# Fitting a nanobody to the UPF0102 protein HUU16_20355

An arginine projects from a loop beside a leucine-rich helix in UPF0102 protein HUU16_20355, from an Omnitrophica bacterium. This surface is the target of the nanobody examined here. Every structure, and every verdict on whether an edit helps or harms binding, is computed rather than measured.

Target sequence: MVRRYLTGKGLAILEQNFHTPRGEIDLIARDEATLVFIEVKMRRGNAHGAPAEAVDGRKRRRMLLAALEYLSGFPDSCDCRFDVIALAVDPQGLARLDHFPNAFEATGEDLP

Starting nanobody: EVQLVESGGGLVQAGGSLRLSCVASGIDIDGHILAWYRQPPGNERDWVATIVNTFTFFADSVKGRFTVSRDNAKNTLYLQMNSLEPEDTATYYCWDNTNEIWGQGTLVTVSS

The two are predicted to dock like this:
């Protein structure tokens, strides 16, 4: 579902479940000239989501460290952003997807 | 054997410029995640900037005033500091995140 949503929006998926010794990223995609690092979260119940609260500081640090490792091997210059995708499943088994572009910024507060 | 040595610190008037250098020995910095931090007198170390390949990231307090670069042939990381303010007074440290190694620091004092 998330893959289909992203490709339908014109993003090319580059990596899934990217792991390093220091962190992980659920999806890495490319939106033309921008690399997009994506956290996928399961949402519970009926709540209207608060997008920035979905990723705590420790998770942001792990994503940032993994992103820096990915960028260390990336040959070209481009922009980056961090998105959150929130998923919920309703009682009929249908998935609901909320996409929060630029859910947070890379800052030194999340680095060692 | 592995060392990072900062230099280029000194006394400068507000509005002035300085370029800091961080020379690495015992390692090759090509492809490394490198950063500058600073510790104002009596305060904690604060992140300033990070460079990995062609990607650069800056703390909000220095965006537009500082640039970071490296010369792999000289095994050196640079921090160009422009439009300096008294609040930039600090000991500046380079950090190799890939090897988790700190430099010894170079003092920058900005007077009004």

Initially, the binder's CDR2 loop lies against target Leu68, Leu71 and Ser72. Its framework residues Trp47 and Tyr37 meet the target's C-terminal stretch, and Glu100 in CDR3 forms a salt bridge with target Arg22. Each mutant is made from, and compared with, the best design so far, called the parent.

## Histidine in place of Phe55, aspartate in place of Asn97 and Thr98

Phe55 in CDR2 rests against target Leu71, Phe74, Cys78 and Cys80, while both CDR3 residues graze target Arg22. Of parent and mutant, the better predicted binder is by far the parent. No reliable pose emerges, perhaps because histidine is too polar for that greasy patch.

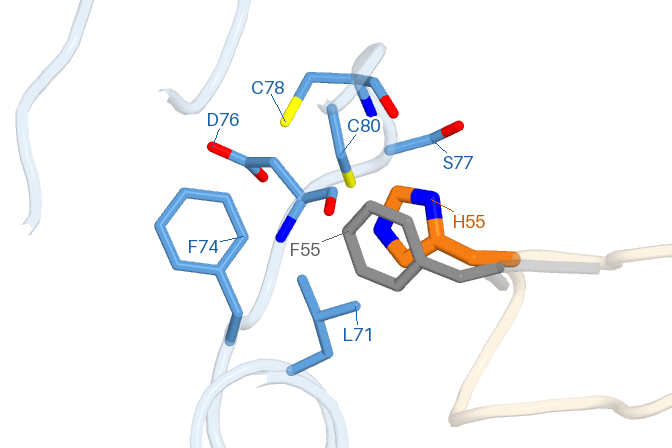
Histidine (orange) in place of Phe55 (gray), overlaid on the parent's pose, with target Leu71, Phe74 and Cys80 in blue. Throughout, dashed lines are the polar contacts of just the one model drawn; a bond that most other predictions lack is treated as absent in the text.

## Leucine in place of Phe55, arginine in place of Asn97

Phe55 covers the patch around target Leu71, and Asn97 brushes target Arg22, Leu65 and Pro112. With these edits present, the binder's hold is expected to loosen greatly. Its placement is uncertain. Leucine may cover less surface than the ring, and the new arginine may repel target Arg22.

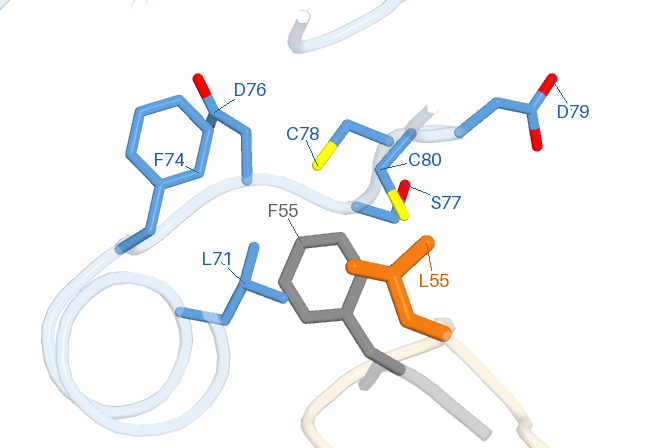
Leucine in place of Phe55, with target Leu71, Phe74 and Cys80.

## Leucine in place of Val52, isoleucine in place of Phe55, glutamine in place of Phe57

All three CDR2 residues touch target Leu71, and Phe57 also reaches target Leu68 and Ala106. The predicted interface is much worse than the parent's. No clear binding mode remains, plausibly because removing both rings strips away too much nonpolar surface.

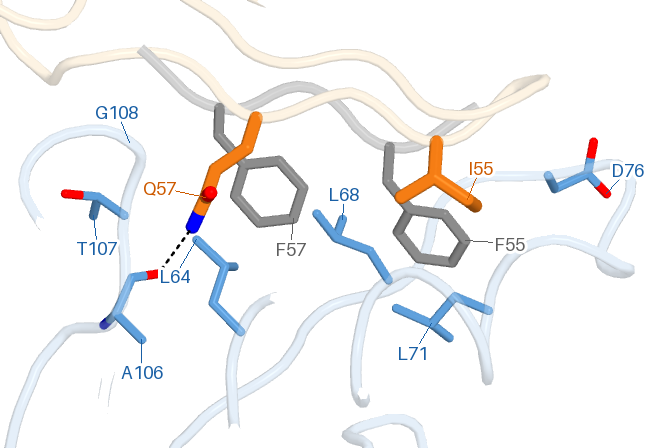
Isoleucine and glutamine in place of Phe55 and Phe57, with target Leu68, Leu71 and Ala106.

## Phenylalanine in place of Gly31, threonine in place of Asn53, tyrosine in place of Phe55

Gly31 in CDR1 skims target Ser72, Asn53 hydrogen-bonds to the backbone of target Leu71 and Ser72, and Phe55 fills the adjoining patch. If you make these edits, computed binding drops sharply. Without a dependable pose, added bulk and lost hydrogen bonds cannot be separated as causes.

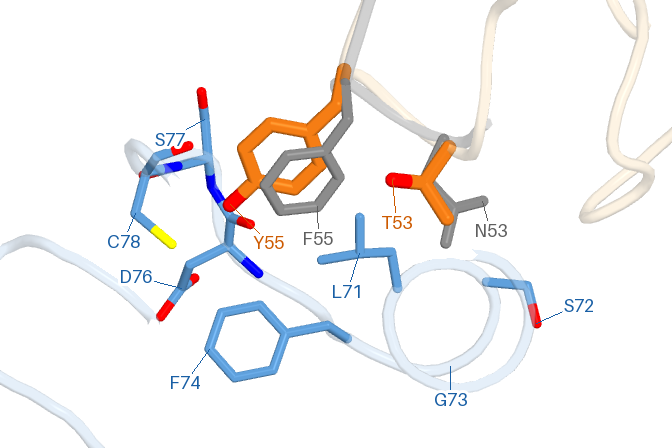
Threonine and tyrosine in place of Asn53 and Phe55, overlaid on the parent's pose near target Leu71 and Ser72.

## Phenylalanine in place of Ile33, arginine in place of Phe55, methionine in place of Asn97

Ile33 in CDR1 contacts target Leu68, Phe55 contacts target Leu71, and Asn97 sits at the rim. Put simply, the mutant is predicted to stick far less tightly. It finds no convincing position, possibly because phenylalanine crowds the helix or arginine brings charge onto a nonpolar surface.

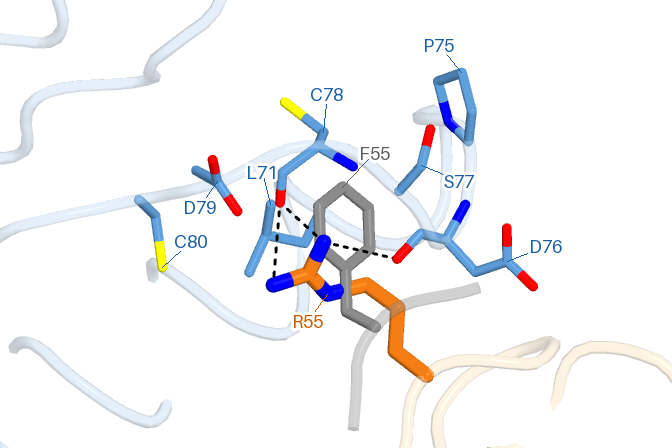
Arginine in place of Phe55, with target Leu71, Asp76 and Cys80.

## Leucine in place of Val52, phenylalanine in place of Asn97

Val52 leans on target Leu71 and Ser72, while Asn97 just reaches target Arg22. This mutant is expected to bind much less avidly than the parent. Its pose is unresolved. Both side chains grow, so crowding is conceivable, but neither can be singled out.

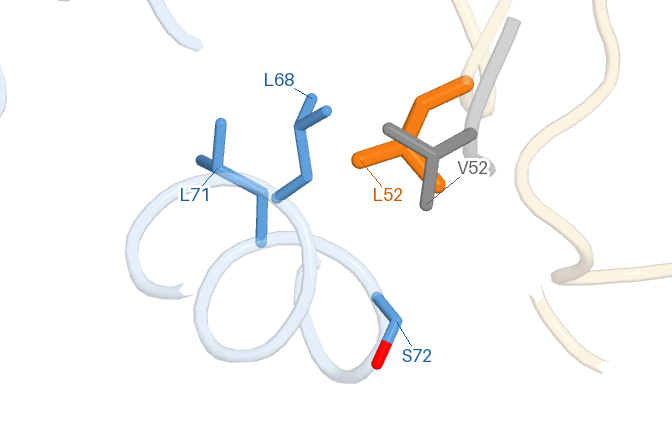
Leucine in place of Val52, with target Leu68, Leu71 and Ser72.

## Valine in place of Asn53, asparagine in place of Phe57

Asn53 bonds to the target backbone, and Phe57 spans target Leu68, Leu71 and Ala106. Between parent and mutant, the prediction strongly favors the parent. No trustworthy complex appears. Valine's side chain cannot hydrogen-bond, and polar asparagine probably suits the leucines poorly.

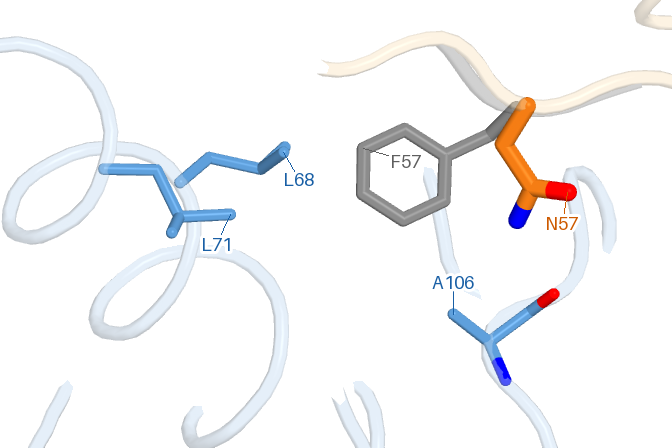
Asparagine in place of Phe57, overlaid on the parent's pose near target Leu68, Leu71 and Ala106.

## Tyrosine in place of Phe55, leucine in place of Phe57

The two rings share target Leu71, with Phe55 extending to target Cys80 and Phe57 to target Ala106. Provided both edits are present, the modelled hold tightens, and this mutant becomes the parent.

Tyr55 now contacts target Leu68, Leu71 and Cys80, while Leu57 keeps only target Ala106. Tyrosine preserves an aromatic face, and the smaller, still nonpolar neighbor may let it settle against the helix. The gain belongs to the pair.

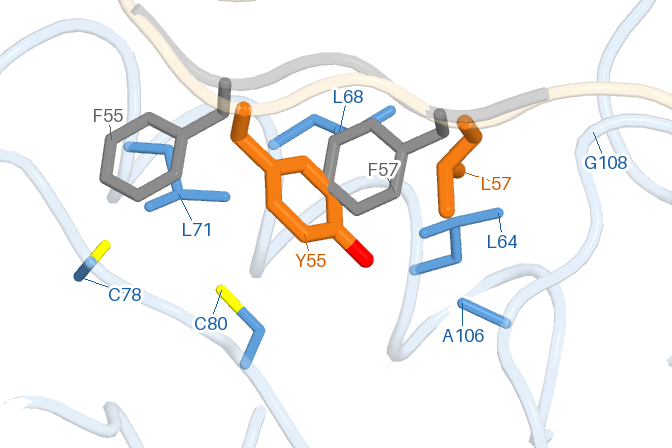
Tyrosine and leucine in place of Phe55 and Phe57, with target Leu68, Leu71, Cys80 and Ala106.

## Valine in place of Ile33, arginine in place of Asn53, methionine in place of Leu57

In this parent, Ile33 touches target Leu68 and Glu69, Asn53 bonds to the backbone of target Leu71, Ser72 and Phe74, and Leu57 meets target Ala106. The computed interface is better than the parent's, and all three edits carry forward.

Val33 retains target Leu68, although Tyr55 loses it, and Arg53 bonds to the backbone of target Ser72. Met57 adds target Leu64, suggesting that a long, flexible nonpolar chain suits this spot, though its contribution is not isolated.

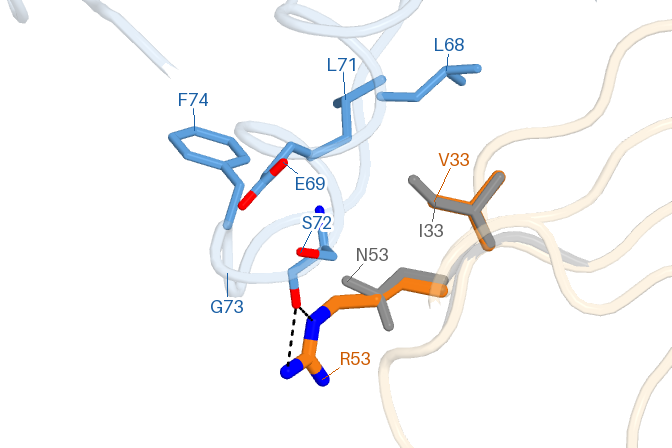
Valine and arginine in place of Ile33 and Asn53, with target Leu68, Glu69 and Ser72.

## Lysine in place of Thr50, glycine in place of Val52, aspartate in place of Thr54

Within CDR2, Thr50 grazes target Leu68 and Leu111, Val52 presses on target Leu71 and Ser72, and Thr54 skirts target Asp76. Make these edits and predicted binding falls steeply, leaving no settled pose. Glycine presumably sacrifices packing, while both new charges face unfavorable neighbors.

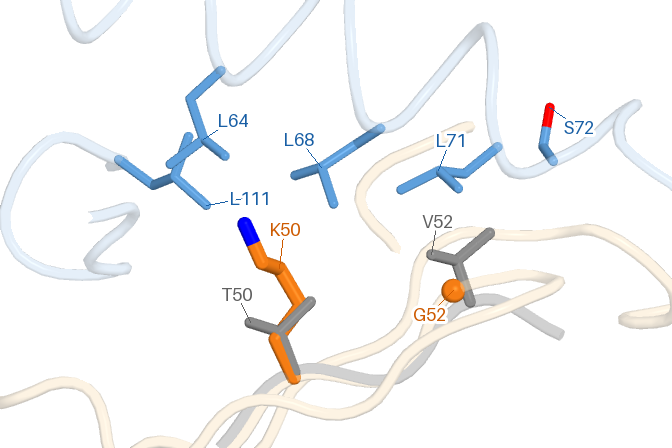
Lysine and glycine in place of Thr50 and Val52, overlaid on the parent's pose near target Leu68, Leu71 and Leu111.

## Serine in place of Thr50, glutamine in place of Tyr55, aspartate in place of Glu100

Thr50 lies near target Leu111, Tyr55 covers target Leu71 and Cys80, and Glu100 pairs with target Arg22. In short, the modelled mutant sticks far less tightly. It cannot be placed reliably. Losing the ring may cost packing, and the shorter acid may struggle to reach its partner.

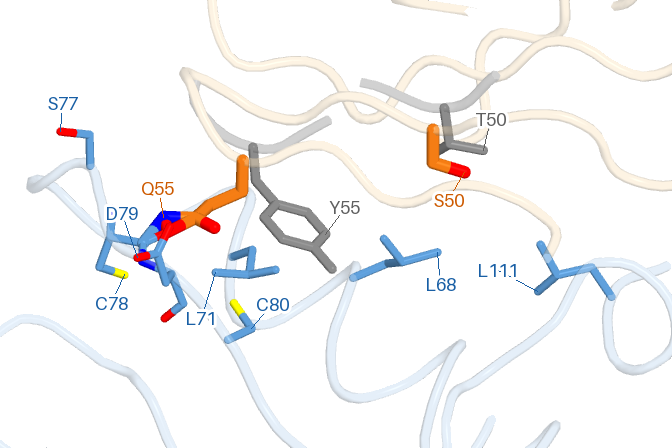
Serine and glutamine in place of Thr50 and Tyr55, with target Leu71, Cys80 and Leu111.

## Leucine in place of Val33, asparagine in place of Tyr55, alanine in place of Met57

These residues contact target Leu68, Leu71 and Leu64, respectively. The mutant is predicted to bind far less avidly than the parent. No definite arrangement results, probably because asparagine and alanine leave much of the leucine face uncovered.

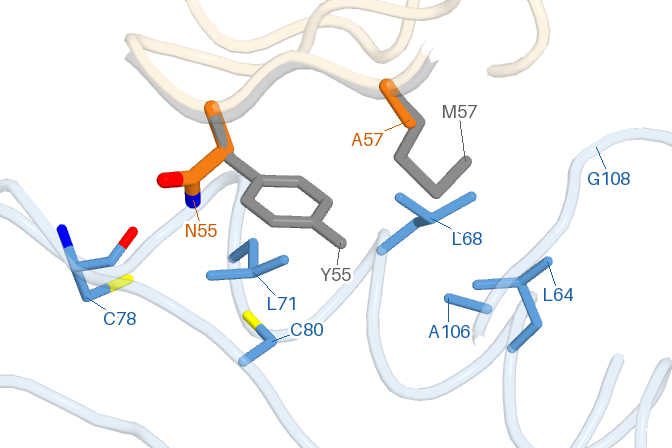
Asparagine and alanine in place of Tyr55 and Met57, overlaid on the parent's pose near target Leu64 and Leu71.

## Asparagine in place of Gly31, methionine in place of Val33, serine in place of Asn97

Gly31 skims target Ser72, Val33 touches target Leu68, and Asn97 bonds through its backbone to target Arg22. Of the two designs, the parent is much the better computed binder.

Met33 keeps target Leu68 and Ser97 hydrogen-bonds to target Arg22, but binder Glu100 loses its salt bridge. That loss may outweigh the packing gained by binder Thr54 and Tyr55.

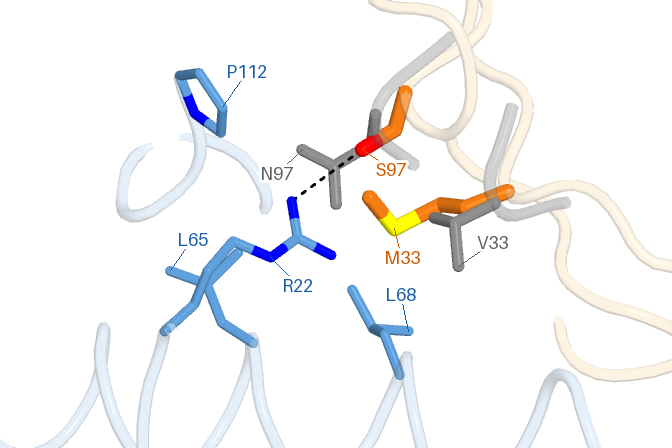
Methionine and serine in place of Val33 and Asn97, with target Arg22, Leu65 and Leu68.

## Isoleucine in place of Gly31, glycine in place of Val33, aspartate in place of Thr50

Gly31 borders target Ser72, and Val33 rests on target Leu68, which Thr50 lightly brushes. With these edits, the predicted hold loosens drastically. The pose is indeterminate. Glycine may leave a gap, and aspartate would be costly to bury beside leucine.

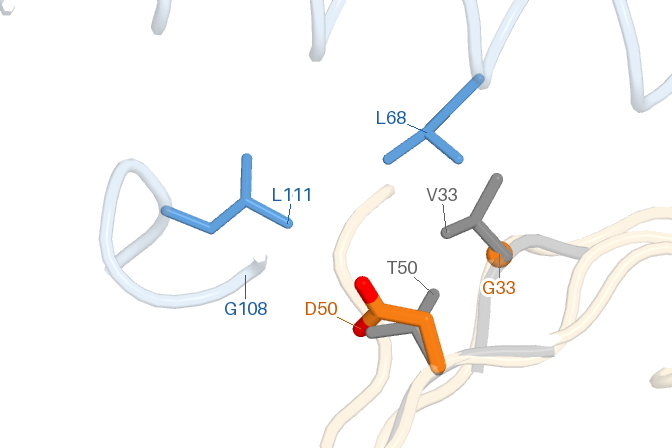
Glycine and aspartate in place of Val33 and Thr50, overlaid on the parent's pose near target Leu68 and Leu111.

## Methionine in place of Thr50, leucine in place of Met57, phenylalanine in place of Trp95

Thr50 grazes target Leu68, Met57 bridges target Leu64 and Ala106, and Trp95 in CDR3 just reaches target Pro112. The modelled interface is far worse than the parent's.

Leu57 gives up target Leu64, yet Met50 and Phe95 sit more closely against target Leu68 and Pro112. These contacts do not explain so large a decline.

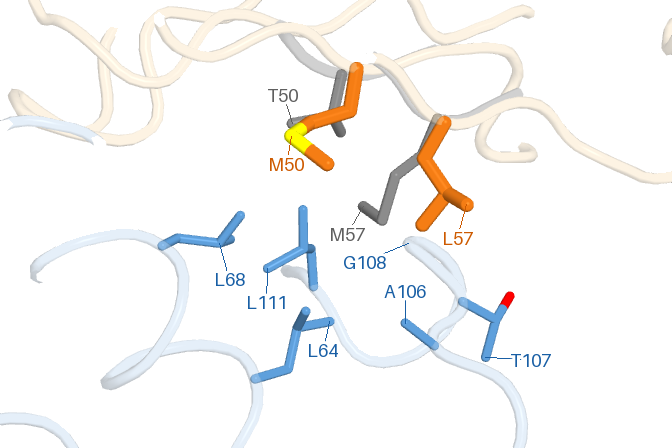
Methionine and leucine in place of Thr50 and Met57, with target Leu64, Leu68 and Ala106.

## Asparagine in place of His32, leucine in place of Val52, aspartate in place of Thr98

His32 in CDR1 has no steady partner, Val52 contacts target Leu71 and Ser72, and Thr98 only brushes target Arg22. If you make these edits, predicted binding goes up, and the mutant becomes the parent.

The pose shifts. Asp98 forms a salt bridge with target Arg22, which also meets binder Val33, the backbone of Gly31 and, faintly, Asn32. Leu52 lies across target Leu68, Glu69 and Ser72, while Val33 trades target Leu68 for Leu65. Leu52 and Asp98 each appeared in earlier rejected mutants, so their value probably depends on their neighbors and this new seating.

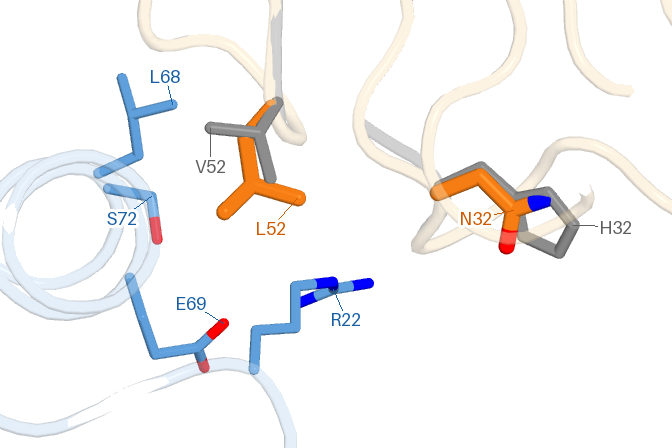
Asparagine and leucine in place of His32 and Val52, with the old binder overlaid on the new pose near target Arg22, Leu68 and Glu69.

## Phenylalanine in place of Arg53, aspartate in place of Tyr55

Arg53 now pairs with target Glu69 and hydrogen-bonds to target Ser72, while Tyr55 covers target Leu68, Leu71 and Ser72. Put simply, the mutant is expected to stick much less tightly.

It adopts a different pose, with Phe53 against target Leu27 and Val40 and Asp55 bonded to the backbone of target Met42. Losing both salt bridge and aromatic packing plausibly releases CDR2 from the helix.

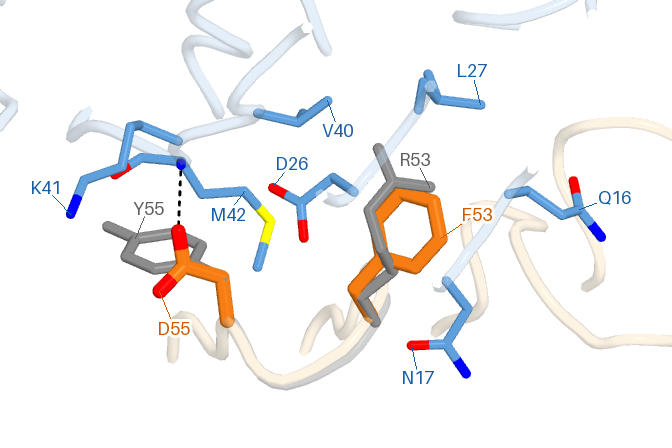
Phenylalanine and aspartate in place of Arg53 and Tyr55, with the old binder overlaid on the new pose near target Leu27, Val40 and Met42.

## Arginine in place of Gly31, isoleucine in place of Val33, tryptophan in place of Tyr55

Gly31 and Val33 both engage target Arg22, and Tyr55 lies on the helix. This mutant should, by prediction, bind far less avidly than the parent. No credible pose is found. The arginines may repel each other, and tryptophan may be too bulky.

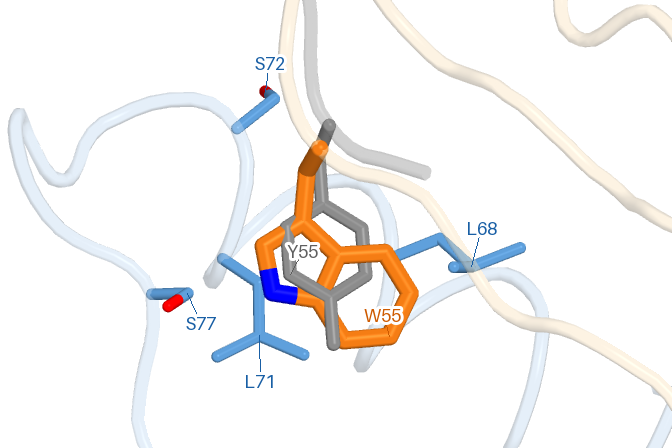
Tryptophan in place of Tyr55, with target Leu68, Leu71 and Ser72.

## What this target wants

The best design is the mutant that introduces Asn32, Leu52 and Asp98 while inheriting Val33, Arg53, Tyr55 and Met57. Its interface is modelled with confidence, and its predicted binding is far better than that of the starting nanobody.

Final sequence: EVQLVESGGGLVQAGGSLRLSCVASGIDIDGNVLAWYRQPPGNERDWVATILRTYTMFADSVKGRFTVSRDNAKNTLYLQMNSLEPEDTATYYCWDNDNEIWGQGTLVTVSS

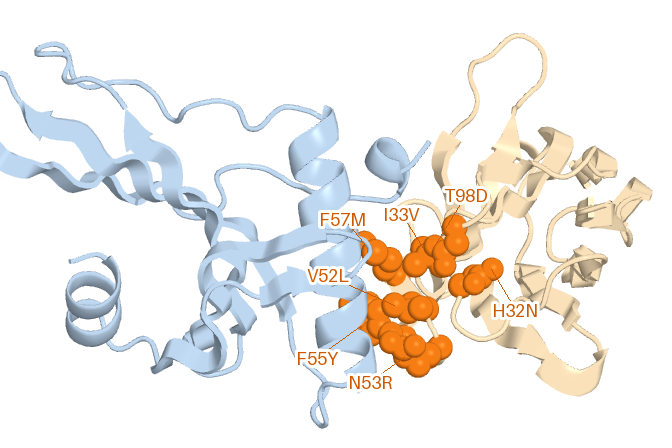
The final complex, with the target pale blue, the binder pale orange and side chains that differ from the start as orange spheres.

The predictions favor a CDR2 that covers target Leu64, Leu68 and Leu71, using an aliphatic side chain at binder position 52, a tyrosine-sized ring at 55 and flexible methionine at 57. Complementary charges flank this core: binder Arg53 pairs with target Glu69, and binder Asp98 with target Arg22. Small residues at binder positions 31 and 33 accommodate that target arginine, and binder Asn97 hydrogen-bonds to target Arg61. The binder's aromatic Tyr37, Trp47, Trp95 and Trp102 hold the target's C-terminal stretch.

The predictions disfavor mutants with charged or nonaromatic residues at binder position 55, polar or tiny ones at 57, glycine at 33 or 52, bulk at 31, or charge at 50. Because every mutant combines edits, these preferences are inferences, best applied to neighboring positions together.